# Mutating a minibinder against a type 12 methyltransferase

The target is a type 12 methyltransferase from Propionibacteriaceae, possibly a single domain of the protein. Its binding site is a largely helical surface, with a hydrophobic strip bordered by charged side chains and an acidic loop.

Target sequence: MEQSLPEHPVSAQPVPDTKDWTWTIRMRCPDCGLAAGTLDVLEIADRLEAAAVEWVQILTQNPAADRRPEPRVWSPLEYGAHVRDLIELYDARLVLMLVENDPAFANWDQDETAIASDYLSLDPDQVAAEIAGFSQTLVARIRALEESQLERRGFRSDGAEFTVRSFLQYFLHDVIHHLWDVTGQTAEA

The starting binder, 67 residues long, faced this site with two helices: MKRRKGTPEEKEHARAEVALALENLKGAFARFDRAYNERGNLKQAAFYAQLIHIHLIYLKHFLEVLQ

This is the structural model for those sequences.
């Protein structure tokens, strides 16, 4: 059962948040511009592949990649490491959705993970290599999906329900949104 | 989807998935160890414990295909 659309944290002070970003598959993101719910799975694979290339360039070609622009704003390295972990997690969850019936997932508290993270001590070149490897794996898996698999379900512990299709749409937004966090460039959809 | 004895093609795929799961487990354990033992970062350790758990389910599934 899909939950109600959560409140969007727009130009506001930190709110007690629901951490539910599932609305992003129903409407265009007002920040990064992605309309993830309009994408088919092959378009998702193509965009993930392109985003991974851009992440590799950001991390390997920016000598200030490990530098926060402001104390409360993550560096490109911190966003990149988060994206690396996200790609690995979502590939693993996708496989679980393909091999188990109606699996349940723990909700990953991204805000607490980000605050407590020690990502700044990581090597940007190593993080880039890991993004490339995990994304290559996930891209290949997405491209191999059969139509009959796209309606298989997964359930997040906060009550969010996903199909393989909506799960991948939701996932892509997360990756693209963090690219916008670093570059300010919007996606076309 | 109910599991059945794997075809030769399914077993070939399963061997590749087992190899991948093992590699991912090595990485996840190393990141858990760093988070927990080197950094004392319990929230990050819990995240990597979640990854380890999912990779083990994955590994078990594909090992069953090979039998």
């Amino acid at each position: 059962m899909e939950q109600s659309l959560p409140e969007h944290p727009v130009s506001a002070q930190p709110v007690p948040d629901t951490k539910d970003w599932t609305w992003t598959i129903r409407m265009r993101c007002p920040d990064c511009g992605l309309a993830a719910g309009t994408l088919d799975v092959l378009e998702i694979a193509d965009r993930l592949e392109a985003a991974a290339v851009e992440w590799v360039q950001i991390l390997t070609q920016n000598p200030a990649a490990d530098r926060r622009p402001e104390p409360r704003v993550w560096s490109p390295l911190e966003y990149g490491a988060h994206v690396r972990d996200l790609i690995e997690l979502y590939d693993a969850r996708l496989v679980l959705m393909l091999v188990e019936n109606d699996p349940a997932f723990a909700n990953w508290d991204q805000d607490e993970t980000a605050i407590a993270s020690d990502y700044l001590s990581l090597d940007p070149d190593q993080v880039a290599a890991e993004i490339a490897g995990f994304s290559q794996t996930l891209v290949a898996r997405i491209r191999a999906l059969e139509e009959s698999q796209l309606e298989r379900r997964g359930f997040r512990s906060d009550g969010a329900e996903f199909t393989v299709r909506s799960f991948l749409q939701y996932f892509l937004h997360d990756v693209i949104h963090h690219l916008w966090d670093v570059t300010g460039q919007t996606a076309e959809a | 989807m109910k599991r059945r004895k794997g075809t030769p093609e399914e077993k070939e795929h399963a061997r590749a998935e087992v190899a991948l799961a093992l590699e991912n487990l090595k990485g996840a354990f190393a990141r858990f160890d760093r988070a927990y033992n080197e950094r004392g970062n319990l929230k990050q350790a819990a995240f990597y414990a979640q990854l380890i758990h999912i990779h083990l389910i994955y590994l078990k599934h594909f090992l069953e295909v090979l039998q």

All structures here were computed, and each verdict on binding is a prediction from the modelled interface, not a measurement. Each mutant was built on the best design so far, called the template, and compared with it.

## 1. N41D

The binder's loop residue N41 only grazed target D118. Changing it to aspartate was predicted to be highly deleterious. D41 rested against target A116, while binder R31 lost its salt bridge to E130 and binder Q50 its hydrogen bond to R93. These shifts offered no clear explanation for so large a penalty. The starting design remained the template.

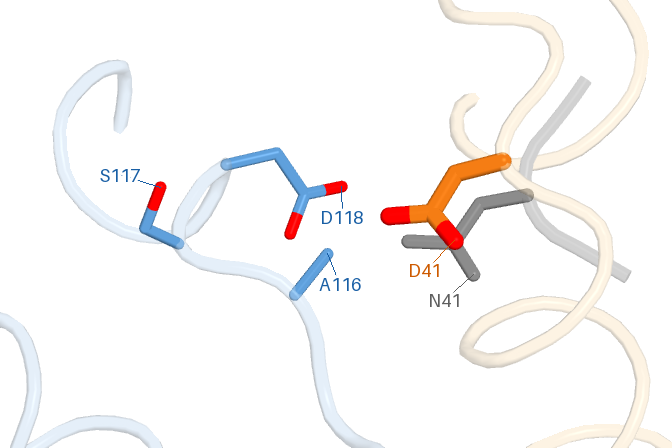
N41D near target A116, S117 and D118, with the old side chain in gray, the new one in orange and target residues in blue. Throughout, dashed lines are the polar contacts of just the one model drawn; the text follows the consensus of the predictions, so the two can differ.

## 2. N24R

On the binder's first helix, N24 made only glancing contact with target E88 and F134. Arginine here was expected to enhance affinity. R24 packed against both residues and formed a salt bridge with target D91. Its length probably let it span a gap that asparagine could not, bringing positive charge to an acidic patch. This mutant became the template.

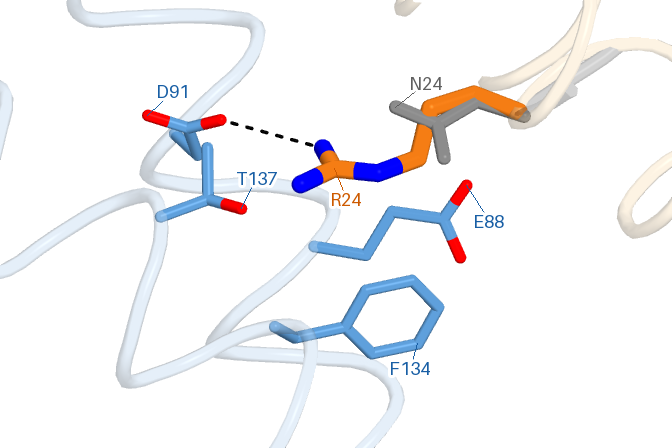
N24R with target E88, D91, F134 and T137.

## 3. H55Y

Binder H55, on the second helix, lay against target E88 and hydrogen-bonded to it. The mutation to tyrosine was predicted to be beneficial. Y55 preserved those contacts and also packed against target A92, suggesting that the longer side chain covered more surface without sacrificing the polar interaction. H55Y was carried forward.

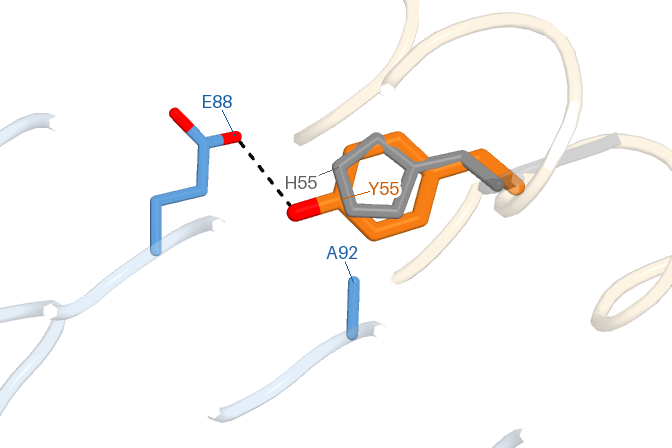
H55Y beside target E88 and A92.

## 4. N41D and Y58N

In this template, binder N41 hydrogen-bonded to the backbone of target A114. Y58, on the second helix, contacted target V95 and hydrogen-bonded to R141. Together, N41D and Y58N were expected to help.

N58 stayed against V95 and bonded to the backbone of target A92, while D41 only brushed A114 and I115. Elsewhere, binder R24 gained a hydrogen bond to T137, and binder R34 a salt bridge to D118. The smaller residue at 58 may have let the helices settle differently, but Y58N was never tested alone, so the credit belonged to the pair. Both mutations entered the template.

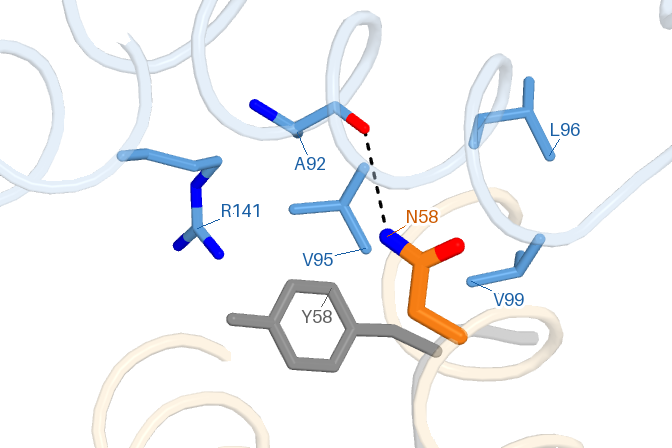
Y58N with target A92, V95, L96, V99 and R141.

## 5. Q44H

Q44, early in the binder's second helix, rested on target I115. Histidine was predicted to be neutral there. H44 hydrogen-bonded to target D85 and packed against Y119, but binder R34 and K43 lost their salt bridges, perhaps cancelling the gain. The template was unchanged.

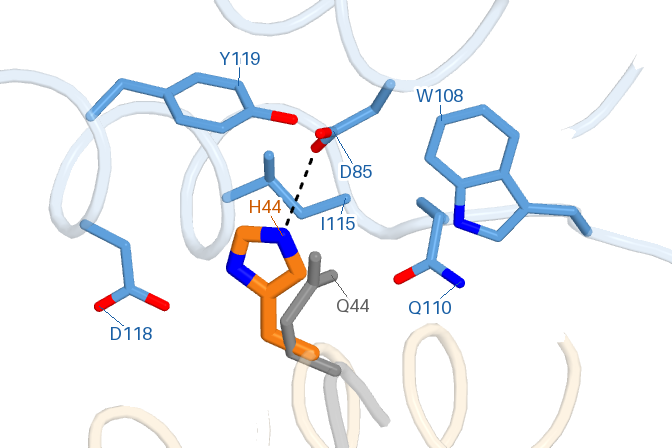
Q44H among target D85, W108, Q110, I115, D118 and Y119.

## 6. E17F and Q50I

Binder E17, on the first helix, formed a salt bridge with target R141. Q50, on the second, hydrogen-bonded to target R93 and to the backbone of A106, against which it also packed. Making both residues hydrophobic was expected to reduce affinity. F17 contacted target V95 and I50 stayed against A106, but neither side chain could supply the former polar bonds. Either mutation might have been responsible, and both were dropped.

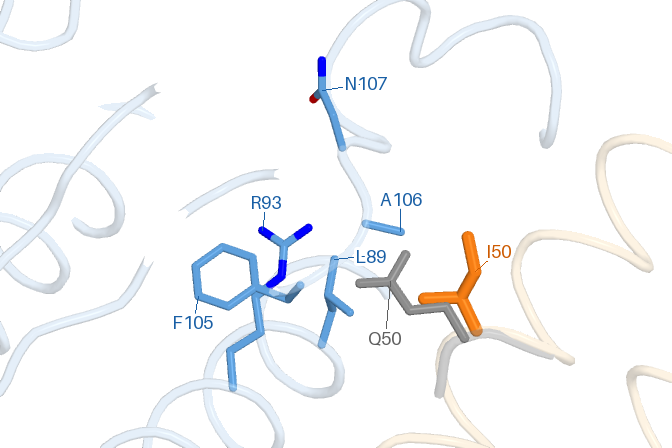
Q50I near target L89, R93, F105, A106 and N107.

## 7. R24F and I54W

Binder R24 engaged target D91, F134 and T137, while I54, on the second helix, sat on target A92 and L96. The double mutation to aromatics was predicted to be very harmful. F24 touched F134 and T137 but gave up the D91 salt bridge. W54 spread its contacts to target L89, R93 and F105. The lost charge, the bulk of tryptophan or both may have outweighed this extra packing. Neither mutation was kept.

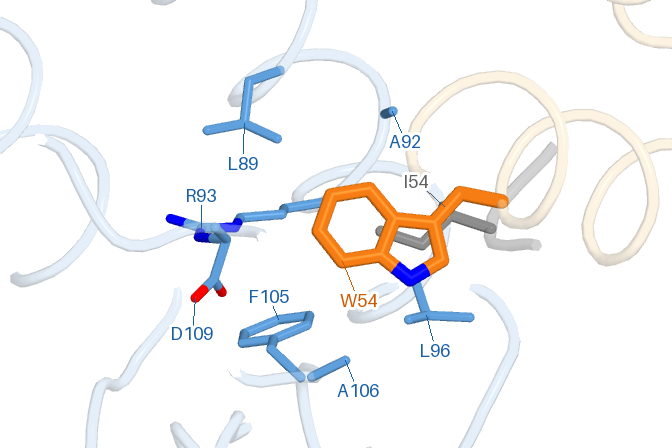
I54W with target L89, A92, R93, L96, F105, A106 and D109.

## 8. Q50E

Binder Q50, bonded to target R93 and the A106 backbone, was replaced by the similarly shaped glutamate. This was expected neither to help nor to hurt. E50 packed against target A106 and W108 and formed no salt bridge with R93. The glutamine's hydrogen bonds apparently added little, and the template stood.

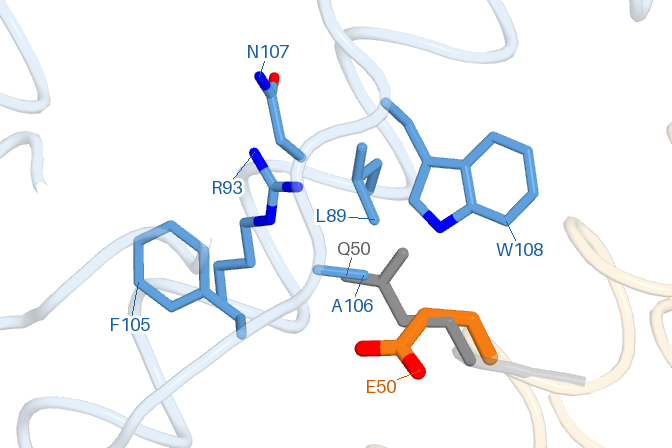
Q50E near target R93, A106 and W108.

## 9. R39K and D41N

R39, on the binder's first helix, made a salt bridge with target D118 and a hydrogen bond to the A114 backbone. Binder D41 lightly touched A114 and I115. Combining R39K with a return to N41 was predicted to be harmless, though no improvement. K39 made little contact, while N41 took over the bond to A114, so the two changes may have offset each other. The template kept R39 and D41.

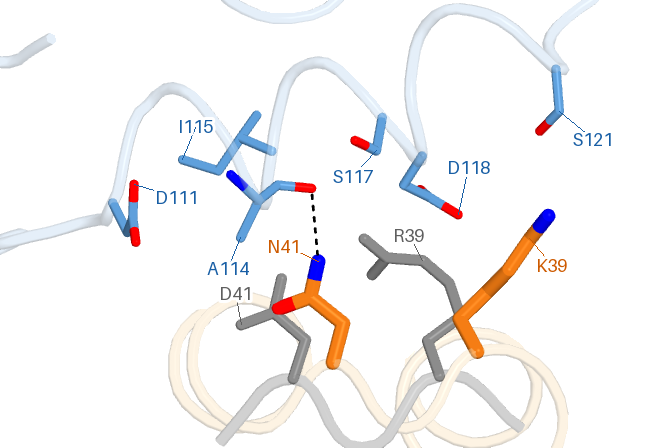
R39K and D41N near target A114, I115, D118 and S121.

## 10. Q44M

Methionine replaced binder Q44, which lay against target I115. Affinity was expected to stay about the same. M44 contacted target T113, S117 and Y119, but the salt bridges from binder R34 and K43 disappeared. As with histidine, new local contacts seemed to bring no net advantage, and Q44 stayed.

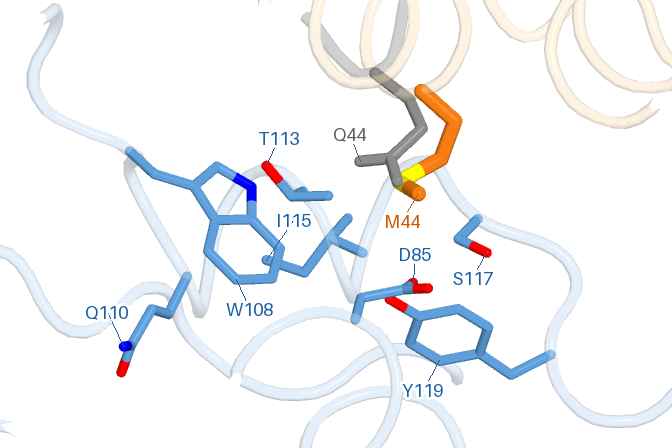
Q44M with target T113, I115, S117 and Y119.

## 11. R31N

On the binder's first helix, R31 formed salt bridges with target E88 and E130 but also lay near the positively charged R84. Shortening it to asparagine was predicted to be neutral. N31 had no consistent target contact, so relief from repulsion may have balanced the lost attraction. The mutation was not adopted.

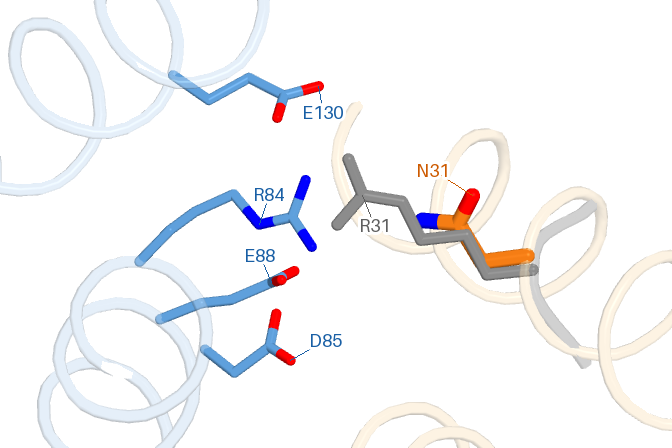
R31N facing target R84, D85, E88 and E130.

## 12. Q50S

This mutant put serine in place of binder Q50, the partner of target R93 and A106. The predicted effect was negligible. S50 scarcely reached A106, further evidence that the longer side chain was dispensable. The template did not change.

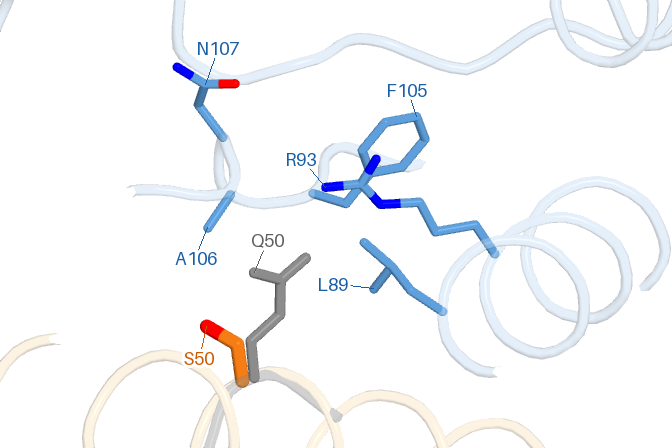
Q50S near target L89, R93 and A106.

## 13. K43R and Q50G

K43, on the binder's second helix, lay along target loop residues D109, Q110 and D111, with a salt bridge to D109. It became arginine, while binder Q50, which bonded to R93 and A106, became glycine. The pair was predicted to be neutral. R43 shifted the salt bridge to D111 and packed against A114, whereas G50 made no lasting contact. The acidic loop seemed to accept either positive residue. Neither mutation was retained.

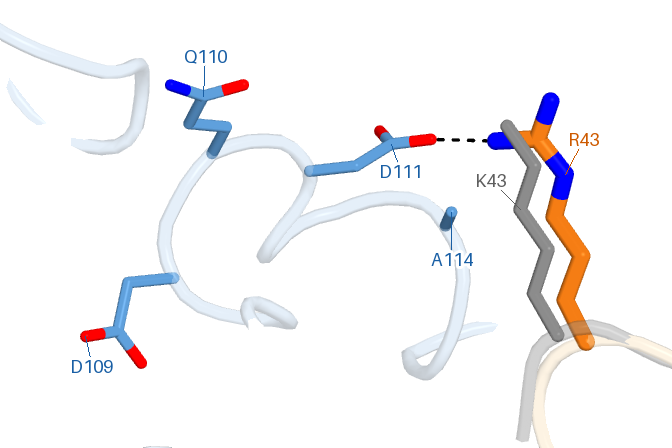
K43R against target D109, Q110, D111 and A114.

## 14. E17D

Binder E17, paired with target R141, was shortened by one methylene group to aspartate. This was expected to hurt severely. D17 hardly reached R141, and binder R31 and R34 also lost salt bridges. The charge was the same, so the likely problem was reach: even a conservative mutation can break an ion pair. The template kept E17.

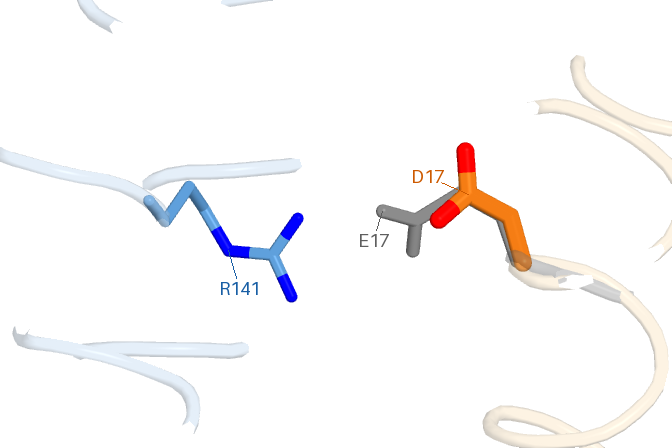
E17D opposite target R141.

## 15. Q50N

Asparagine offered a shorter version of the amide that binder Q50 presented to target R93 and A106. It was predicted to be neither helpful nor harmful. N50 only skimmed target L89 and A106, consistent with a tolerant position. Q50 remained in the template.

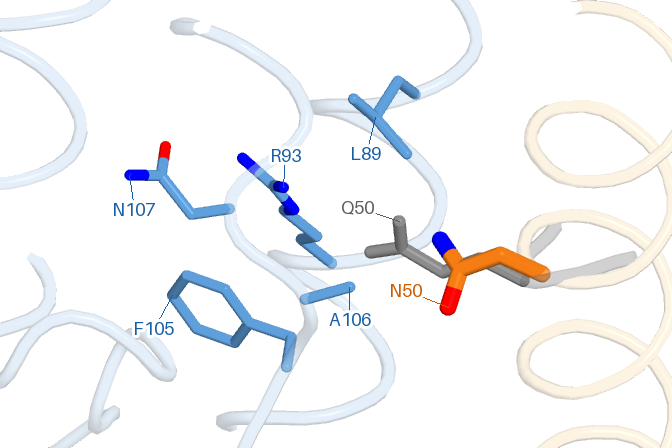
Q50N near target L89, R93 and A106.

## 16. R39Q and Q50D

Binder R39, which engaged target D118 and A114, became glutamine. Binder Q50, which contacted R93 and A106, became aspartate. Together they were expected to leave affinity essentially unchanged. Q39 held D118 through a hydrogen bond instead of a salt bridge, and D50 hydrogen-bonded to target W108. These substitute contacts may have been sufficient, but the template was not replaced.

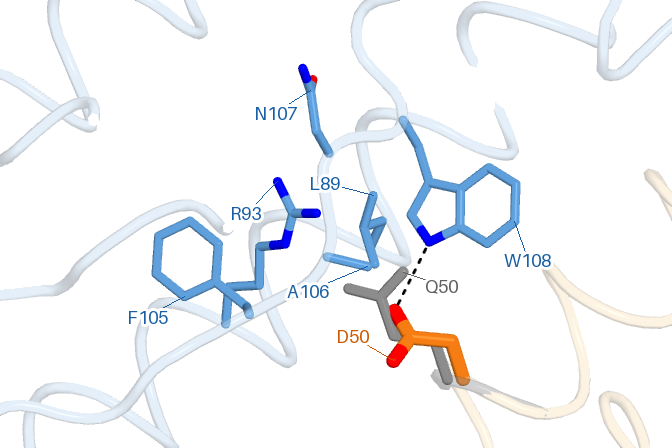
Q50D near target R93, A106 and W108.

## The best design and what the target wants

Mutant 4, carrying N24R, N41D, H55Y and Y58N, was the best overall. It was predicted to bind far better than the starting design, with a confidently modelled interface.

Final sequence: MKRRKGTPEEKEHARAEVALALERLKGAFARFDRAYNERGDLKQAAFYAQLIHIYLINLKHFLEVLQ

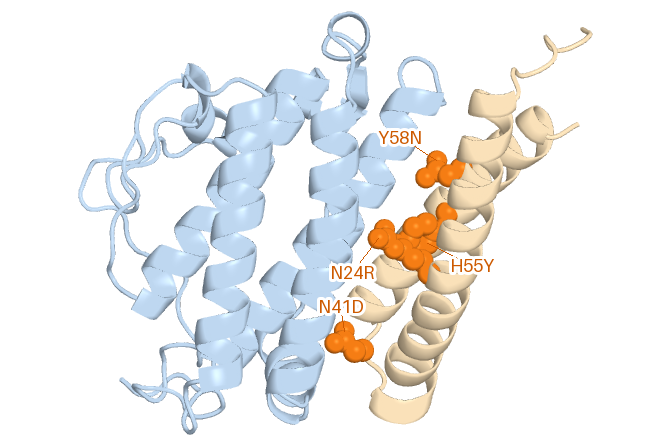
The final complex, with the target in pale blue, the binder in pale orange and side chains that differ from the start as orange spheres.

On the binder's first helix, the predictions favored long, charged side chains: glutamate at 17 to reach target R141, and arginine at 24 to pair with D91 while lying against F134. On the second helix, they favored tyrosine at 55, which bonded to E88 and covered A92, and asparagine at 58, tested only alongside D41. Binder F47, L51, I54, I57, H61 and F62 covered the target's hydrophobic strip, including L89, A92, V95, L96, V99 and W108, although of these binder residues only I54 was varied.

Binder positions 31, 39, 43, 44 and especially 50 tolerated substitutions without a predicted gain, while aspartate at 41 depended on its context. The predictions argued against shortening E17, and against the paired mutations that traded the salt bridge at 17 or 24 for hydrophobic packing.